# Reading a minibinder's interface with phosphoglycerate mutase

The surface this binder covers is built mostly from helices and loops, with charged and polar side chains among nonpolar ones. It belongs to a phosphoglycerate mutase from candidate-phyla bacteria, and the sequence may represent just one domain.

Target: MVETTIIFLRHGAVKNDKRIIYGRLPGFPLSELGIEQVKKSAQSLSRYPISRIYTSPLLRTGQTAKILSKKLHLQPKISELLIEVKLIFQGMPIDEYKKKIQAHLYDQKYLKKGQESIGQIERRMLRFVKMIEKRHKNKTVLVVSHGDPIVILKAVTTGQKFTWEYKRDNYLITAGWMILKVVKDKFNWQNTS

Starting minibinder, 63 residues: MLLKDFNATEEEQRALNRALMLGDDKAIKEAYEKISKRFDDEKKKALKKVVDDLKEGAELNPQ

Every structure and outcome here is computed, and none is measured. Each trial mutates the reference, meaning the best design so far. Residues belong to the binder unless marked as the target's.

## Trial 1: E59S and N61H

E59, in helix 3, only grazes the target. N61, in the C-terminal loop, hydrogen-bonds to target R10, V14 and Y22 and rests against target A13 and T174. Is a variant with E59S and N61H expected to keep, gain or lose binding?

Prediction: It is likely to lose a great deal.

No reliable bound arrangement emerges. A histidine ring may not fit where asparagine's amide does, but E59S could also be responsible.

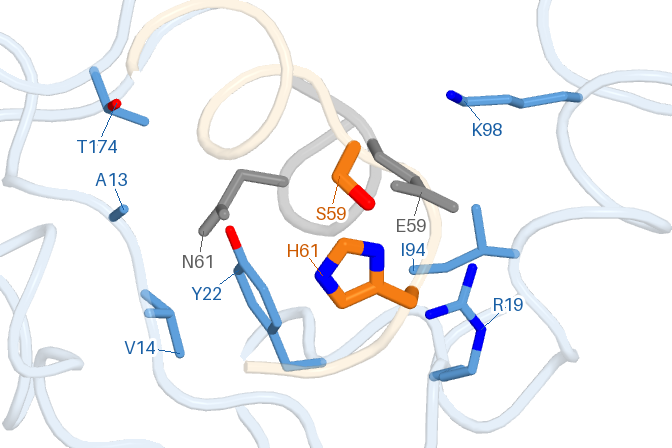
N61H and E59S, overlaid on the earlier pose near target V14, Y22 and K98, with old side chains gray, new ones orange and target residues blue. Dashes in these pictures mark polar contacts in a single prediction; the text follows the consensus of the predictions, so the two can differ.

## Trial 2: M21I and D53F

M21, in helix 1, nestles among target W164, K167, R168 and Y171, while D53, in helix 3, meets target L33. Do M21I and D53F improve predicted affinity?

Prediction: No, it drops sharply.

The binder cannot be placed with confidence. Branched isoleucine may fit poorly where flexible methionine lies, or phenylalanine may be too bulky.

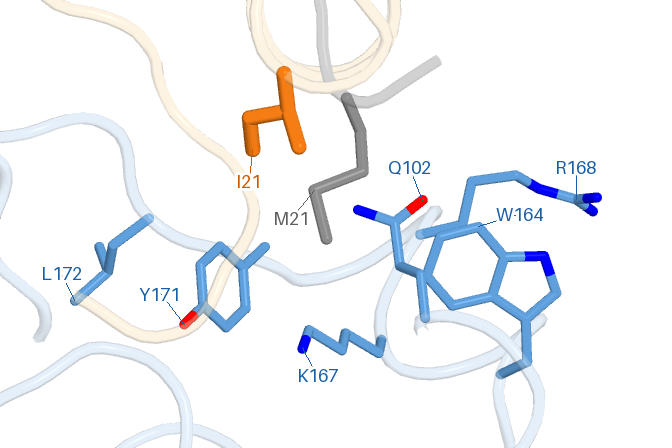
M21I beside target W164, K167, R168 and Y171.

## Trial 3: M1S

The N-terminal M1 lies against target S41, W177 and S193. Should M1S go into an affinity-maturation round?

Prediction: It is optional, as binding seems unaffected.

Serine keeps only the contact with target S193, while L2 picks up target I173, perhaps compensating. The reference stays unchanged.

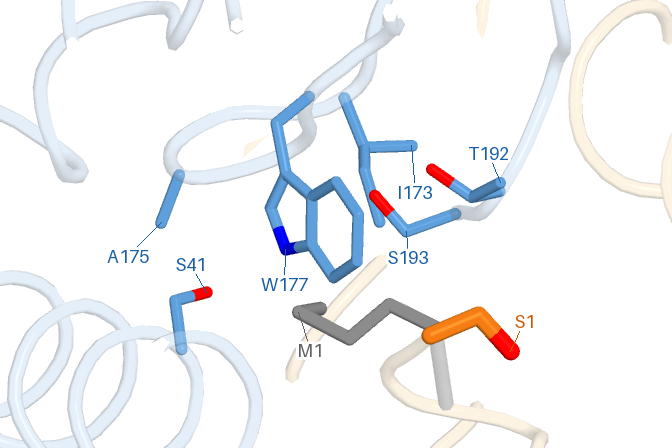
M1S near target S41, W177 and S193.

## Trial 4: E56K and L60A

In helix 3, E56 touches target L33. L60 leans on target R19, and its backbone hydrogen-bonds to target N16. After E56K and L60A, how well should the design bind?

Prediction: Probably about as well as before, and neither mutation is kept.

K56 makes no lasting contact. A60 retains the backbone bond, and the backbone of E59 gains one to target R19. Neither original side chain appears essential here.

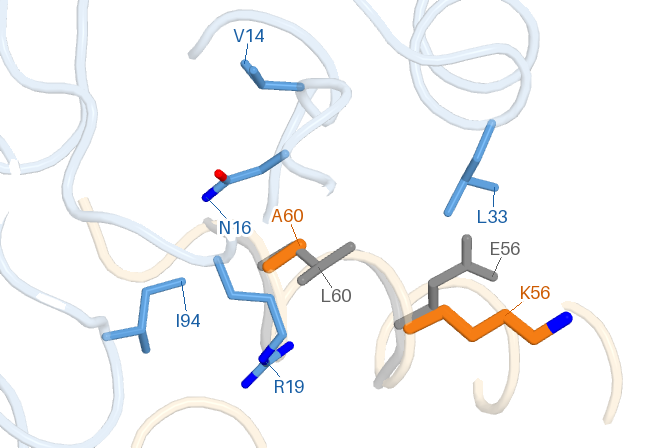
L60A and E56K with target N16, R19 and L33.

## Trial 5: P62S

P62, in the C-terminal loop, sits against target I94. Is P62S likely to strengthen binding?

Prediction: No, it probably weakens it.

Serine only brushes its surroundings, and M21 loses target R168, though new contacts appear elsewhere. Proline plausibly supplies both a nonpolar surface and a stiffer loop.

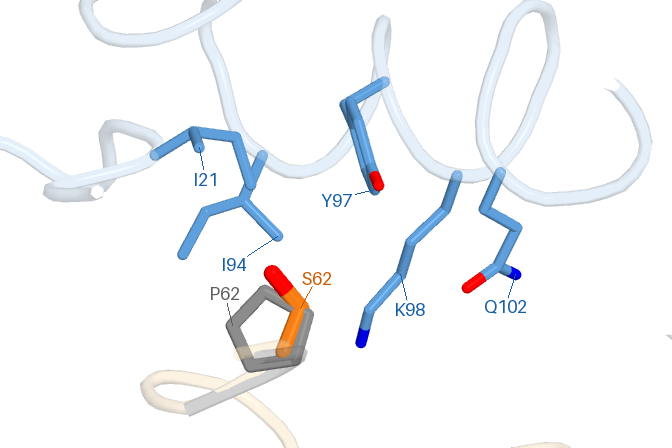
P62S near target I21, I94 and Y97.

## Trial 6: L22I

L22, in helix 1, rests on target R168. Suppose we are considering ordering L22I: is it expected to bind better or worse than the reference?

Prediction: Neither, it is about the same, so L22 stays.

Isoleucine keeps that contact, although L54 loses target I173. Either isomer seems able to lie along the arginine.

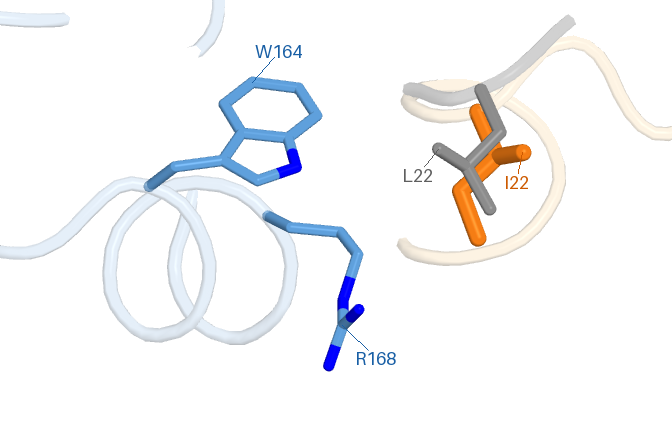
L22I beside target W164 and R168.

## Trial 7: R18Q and L54I

R18, in helix 1, lies against target R168 despite their shared positive charge. L54, in helix 3, meets target I173. With R18Q and L54I, should we expect binding to hold, rise or fall?

Prediction: It is likely to fall.

Q18 only skims target R168 and D169, while I54 keeps its partner. Lost packing may outweigh any relief from repulsion, or branched isoleucine may suit the helix less well.

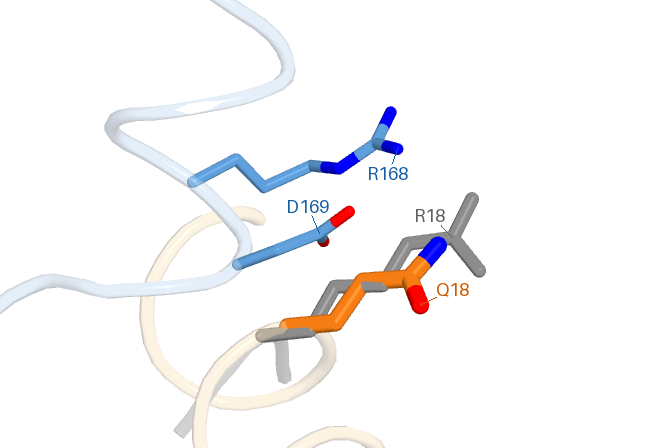
R18Q beside target R168 and D169.

## Trial 8: N7G and Q63N

Loop residue N7 has no stable target contact. The terminal Q63 hydrogen-bonds to target R10 and E84 and to the backbone of target Y22 and G23. Do N7G and Q63N raise modelled affinity?

Prediction: Yes, affinity improves, and this variant becomes the reference.

N63 keeps only its backbone bond to target R10, G7 makes no steady contact, and M1 and M21 lose some packing. The contacts do not explain the gain, and neither mutation can take sole credit.

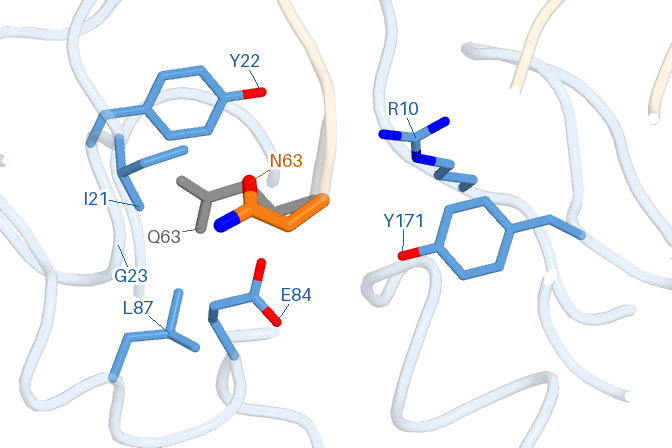
Q63N among target R10, Y22, G23 and E84.

## Trial 9: L2M and E59H

In this reference, loop residue L2 lies against target W177 and S193, and E59 grazes target I94 and K98. Do L2M and E59H belong in a maturation round?

Prediction: No, they seem to undermine binding.

H59 hydrogen-bonds to target R19 and K98, but M2 shifts to target K40 and E56 loses target L33. The new bonds may not repay the lost packing or the lost negative charge near target K98.

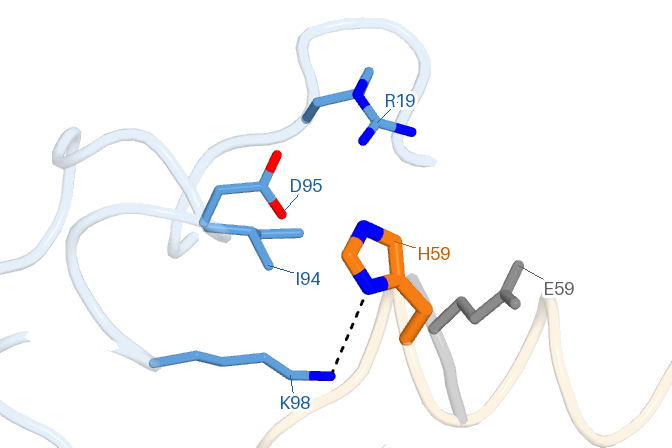
E59H near target R19, I94 and K98.

## Trial 10: R18I and L54I

R18 now forms a salt bridge with target D169 while touching target R168, and L54 meets target I173. How well should the design bind after R18I and L54I?

Prediction: Probably less well than before.

I18 touches both of arginine's partners but cannot form the salt bridge, and I54 keeps its contact. Arginine may matter, yet L54I accompanies both of its replacements and could explain both losses.

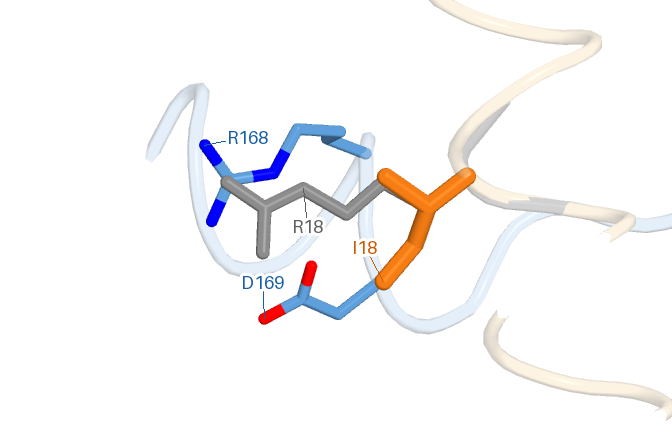
R18I beside target R168 and D169.

## Trial 11: E59K and L60I

E59 lightly contacts target I94 and K98, while L60 engages target N16 and R19. Are E59K and L60I likely to tighten binding?

Prediction: No, they probably weaken it greatly.

No dependable pose is found. Lysine may be repelled by target K98, and isoleucine may strain the end of the helix. Each E59 replacement fares poorly, but always alongside another mutation.

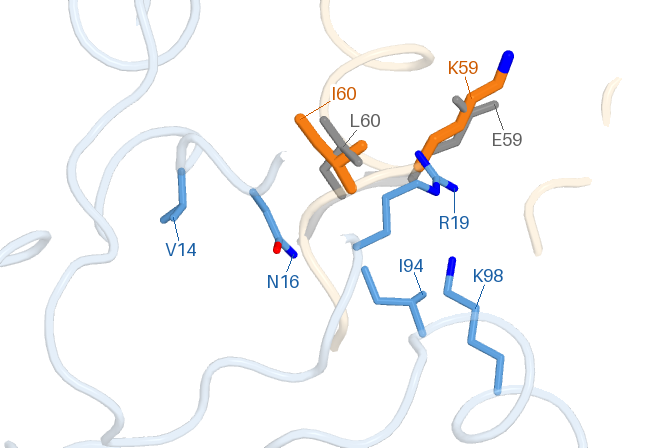
L60I and E59K near target N16, R19 and K98.

## Trial 12: M1F and G57Y

M1 now just reaches target K40, and G57, in helix 3, brushes target A13 and L33. If we order M1F with G57Y, should we expect better or worse binding?

Prediction: Far worse.

F1 meets target I173, and Y57 presses against target A13, L33 and Q37, while E56 loses target L33. The tyrosine may wedge the helix away, though M1F could contribute.

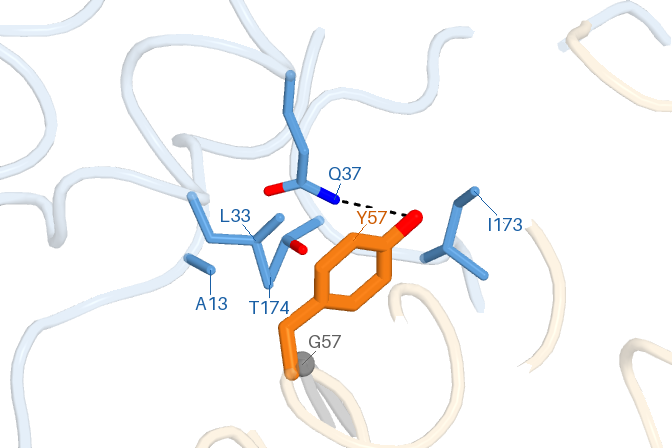
G57Y among target A13, L33 and Q37.

## Trial 13: A58E

A58, in helix 3, makes only glancing contact with target K98. Is A58E expected to keep, gain or lose binding?

Prediction: It is likely to lose binding.

E58 forms a salt bridge with target R10 and a hydrogen bond to the backbone of target T174. These favorable-looking contacts do not explain the loss. Stripping water from the carboxylate may cost more than they return.

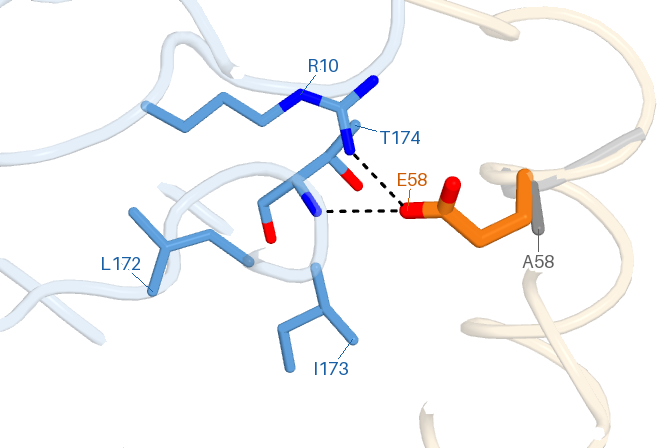
A58E near target R10 and T174.

## Trial 14: E10R

E10, in helix 1, skims target N191. Does E10R improve computed affinity?

Prediction: No, affinity is steady, and E10 stays.

Arginine makes the same faint contact, suggesting that charge matters little at this edge of the interface.

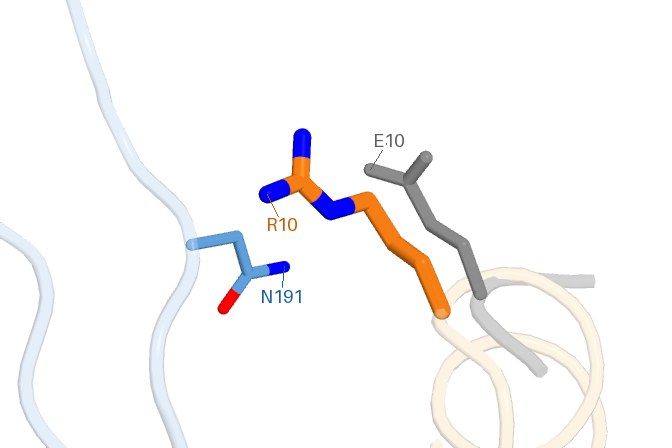
E10R beside target N191.

## Trial 15: G57A

G57, with no side chain, scarcely reaches target A13 and L33. Should G57A go into a maturation round?

Prediction: Yes, it seems to boost binding, and it joins the reference.

Alanine lightly touches the same residues plus target Q37 and T174. Its methyl group probably steadies the helix and fills a little space without the crowding that tyrosine may cause.

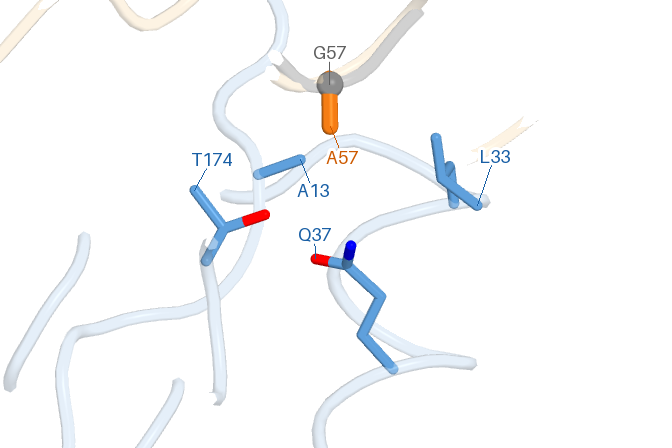
G57A among target A13, L33, Q37 and T174.

## Trial 16: A8L and L47F

Neither A8, in a loop, nor L47, in helix 3, holds a contact with the target. After A8L and L47F, how well should the design bind?

Prediction: Probably better than before, and both enter the reference.

Neither new side chain steadily touches the target, but K4 now meets target W177 and S193, and R14 meets target D169. One or both larger residues may adjust the binder's own packing and so reposition its surface.

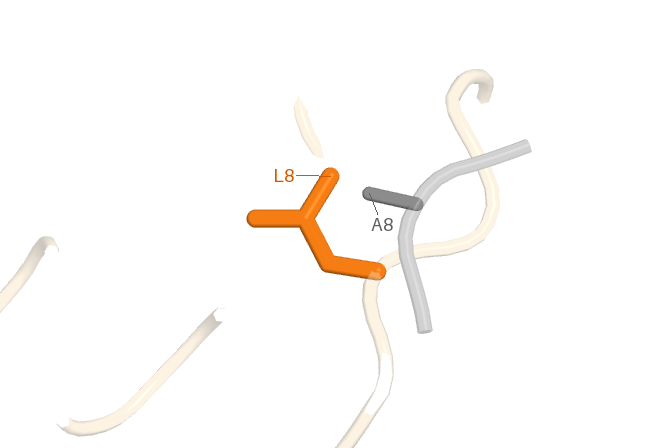
A8L, with no target residue near enough to show.

## Trial 17: K4S and E56K

K4, in the N-terminal loop, lies against target W177 and S193, near the like-charged target R47. E56 touches target L33. Are K4S and E56K likely to strengthen binding?

Prediction: No, they probably weaken it.

S4 loses target W177, K56 only grazes target L33, and M21 loses target R168, though N63 gains a backbone bond to target Y22. Because E56K is tolerated in trial 4, suspicion falls on K4S, but that trial has a different reference and partner mutation.

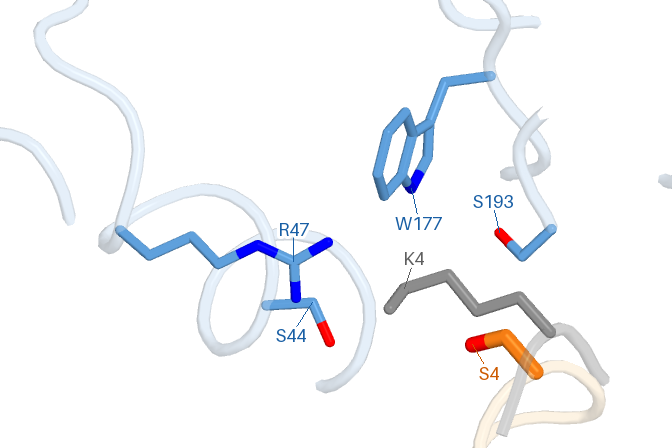
K4S near target R47, W177 and S193.

## What the target wants

The best design carries N7G, A8L, L47F, G57A and Q63N. It is predicted to bind far better than the start, with a confidently modelled interface.

Final sequence: MLLKDFGLTEEEQRALNRALMLGDDKAIKEAYEKISKRFDDEKKKAFKKVVDDLKEAAELNPN

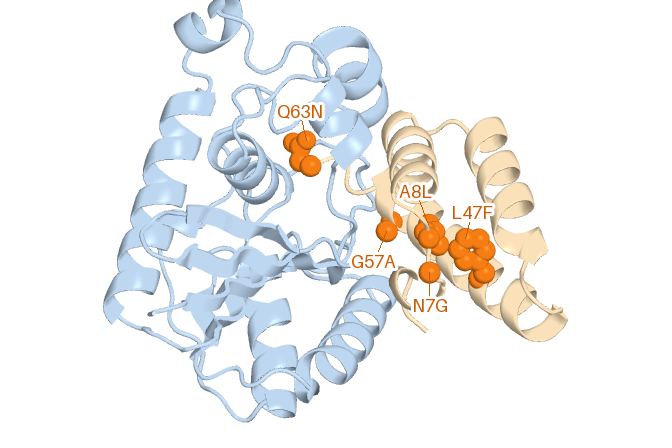
The final complex, with the target pale blue, the binder pale orange and side chains that differ from the start as orange spheres.

The predictions favor a C-terminal loop with asparagine at 61, hydrogen-bonded to target R10, V14 and Y22, and proline at 62, against target I21 and I94. Positions 60 and 63 bond through their backbones. In helix 1, the favored design has flexible methionine at 21 by target W164 and Y171, an aliphatic residue at 22, and arginine at 18 paired with target D169. Helix 3 offers a small alanine at 57, leucine at 54 against target I173, and glutamate at 59, while L2 and K4 cover target W177. Support is most direct at 22, 57 and 62, where mutations are tested alone.

The predictions disfavor serine at 62 and glutamate at 58. Less certainly, because the mutations come in pairs, they disfavor bulky rings at 53, 57 and 61 and isoleucine at 21, 54 and 60. Extra polar contacts do not guarantee better predicted binding, and positions away from the interface deserve attention too.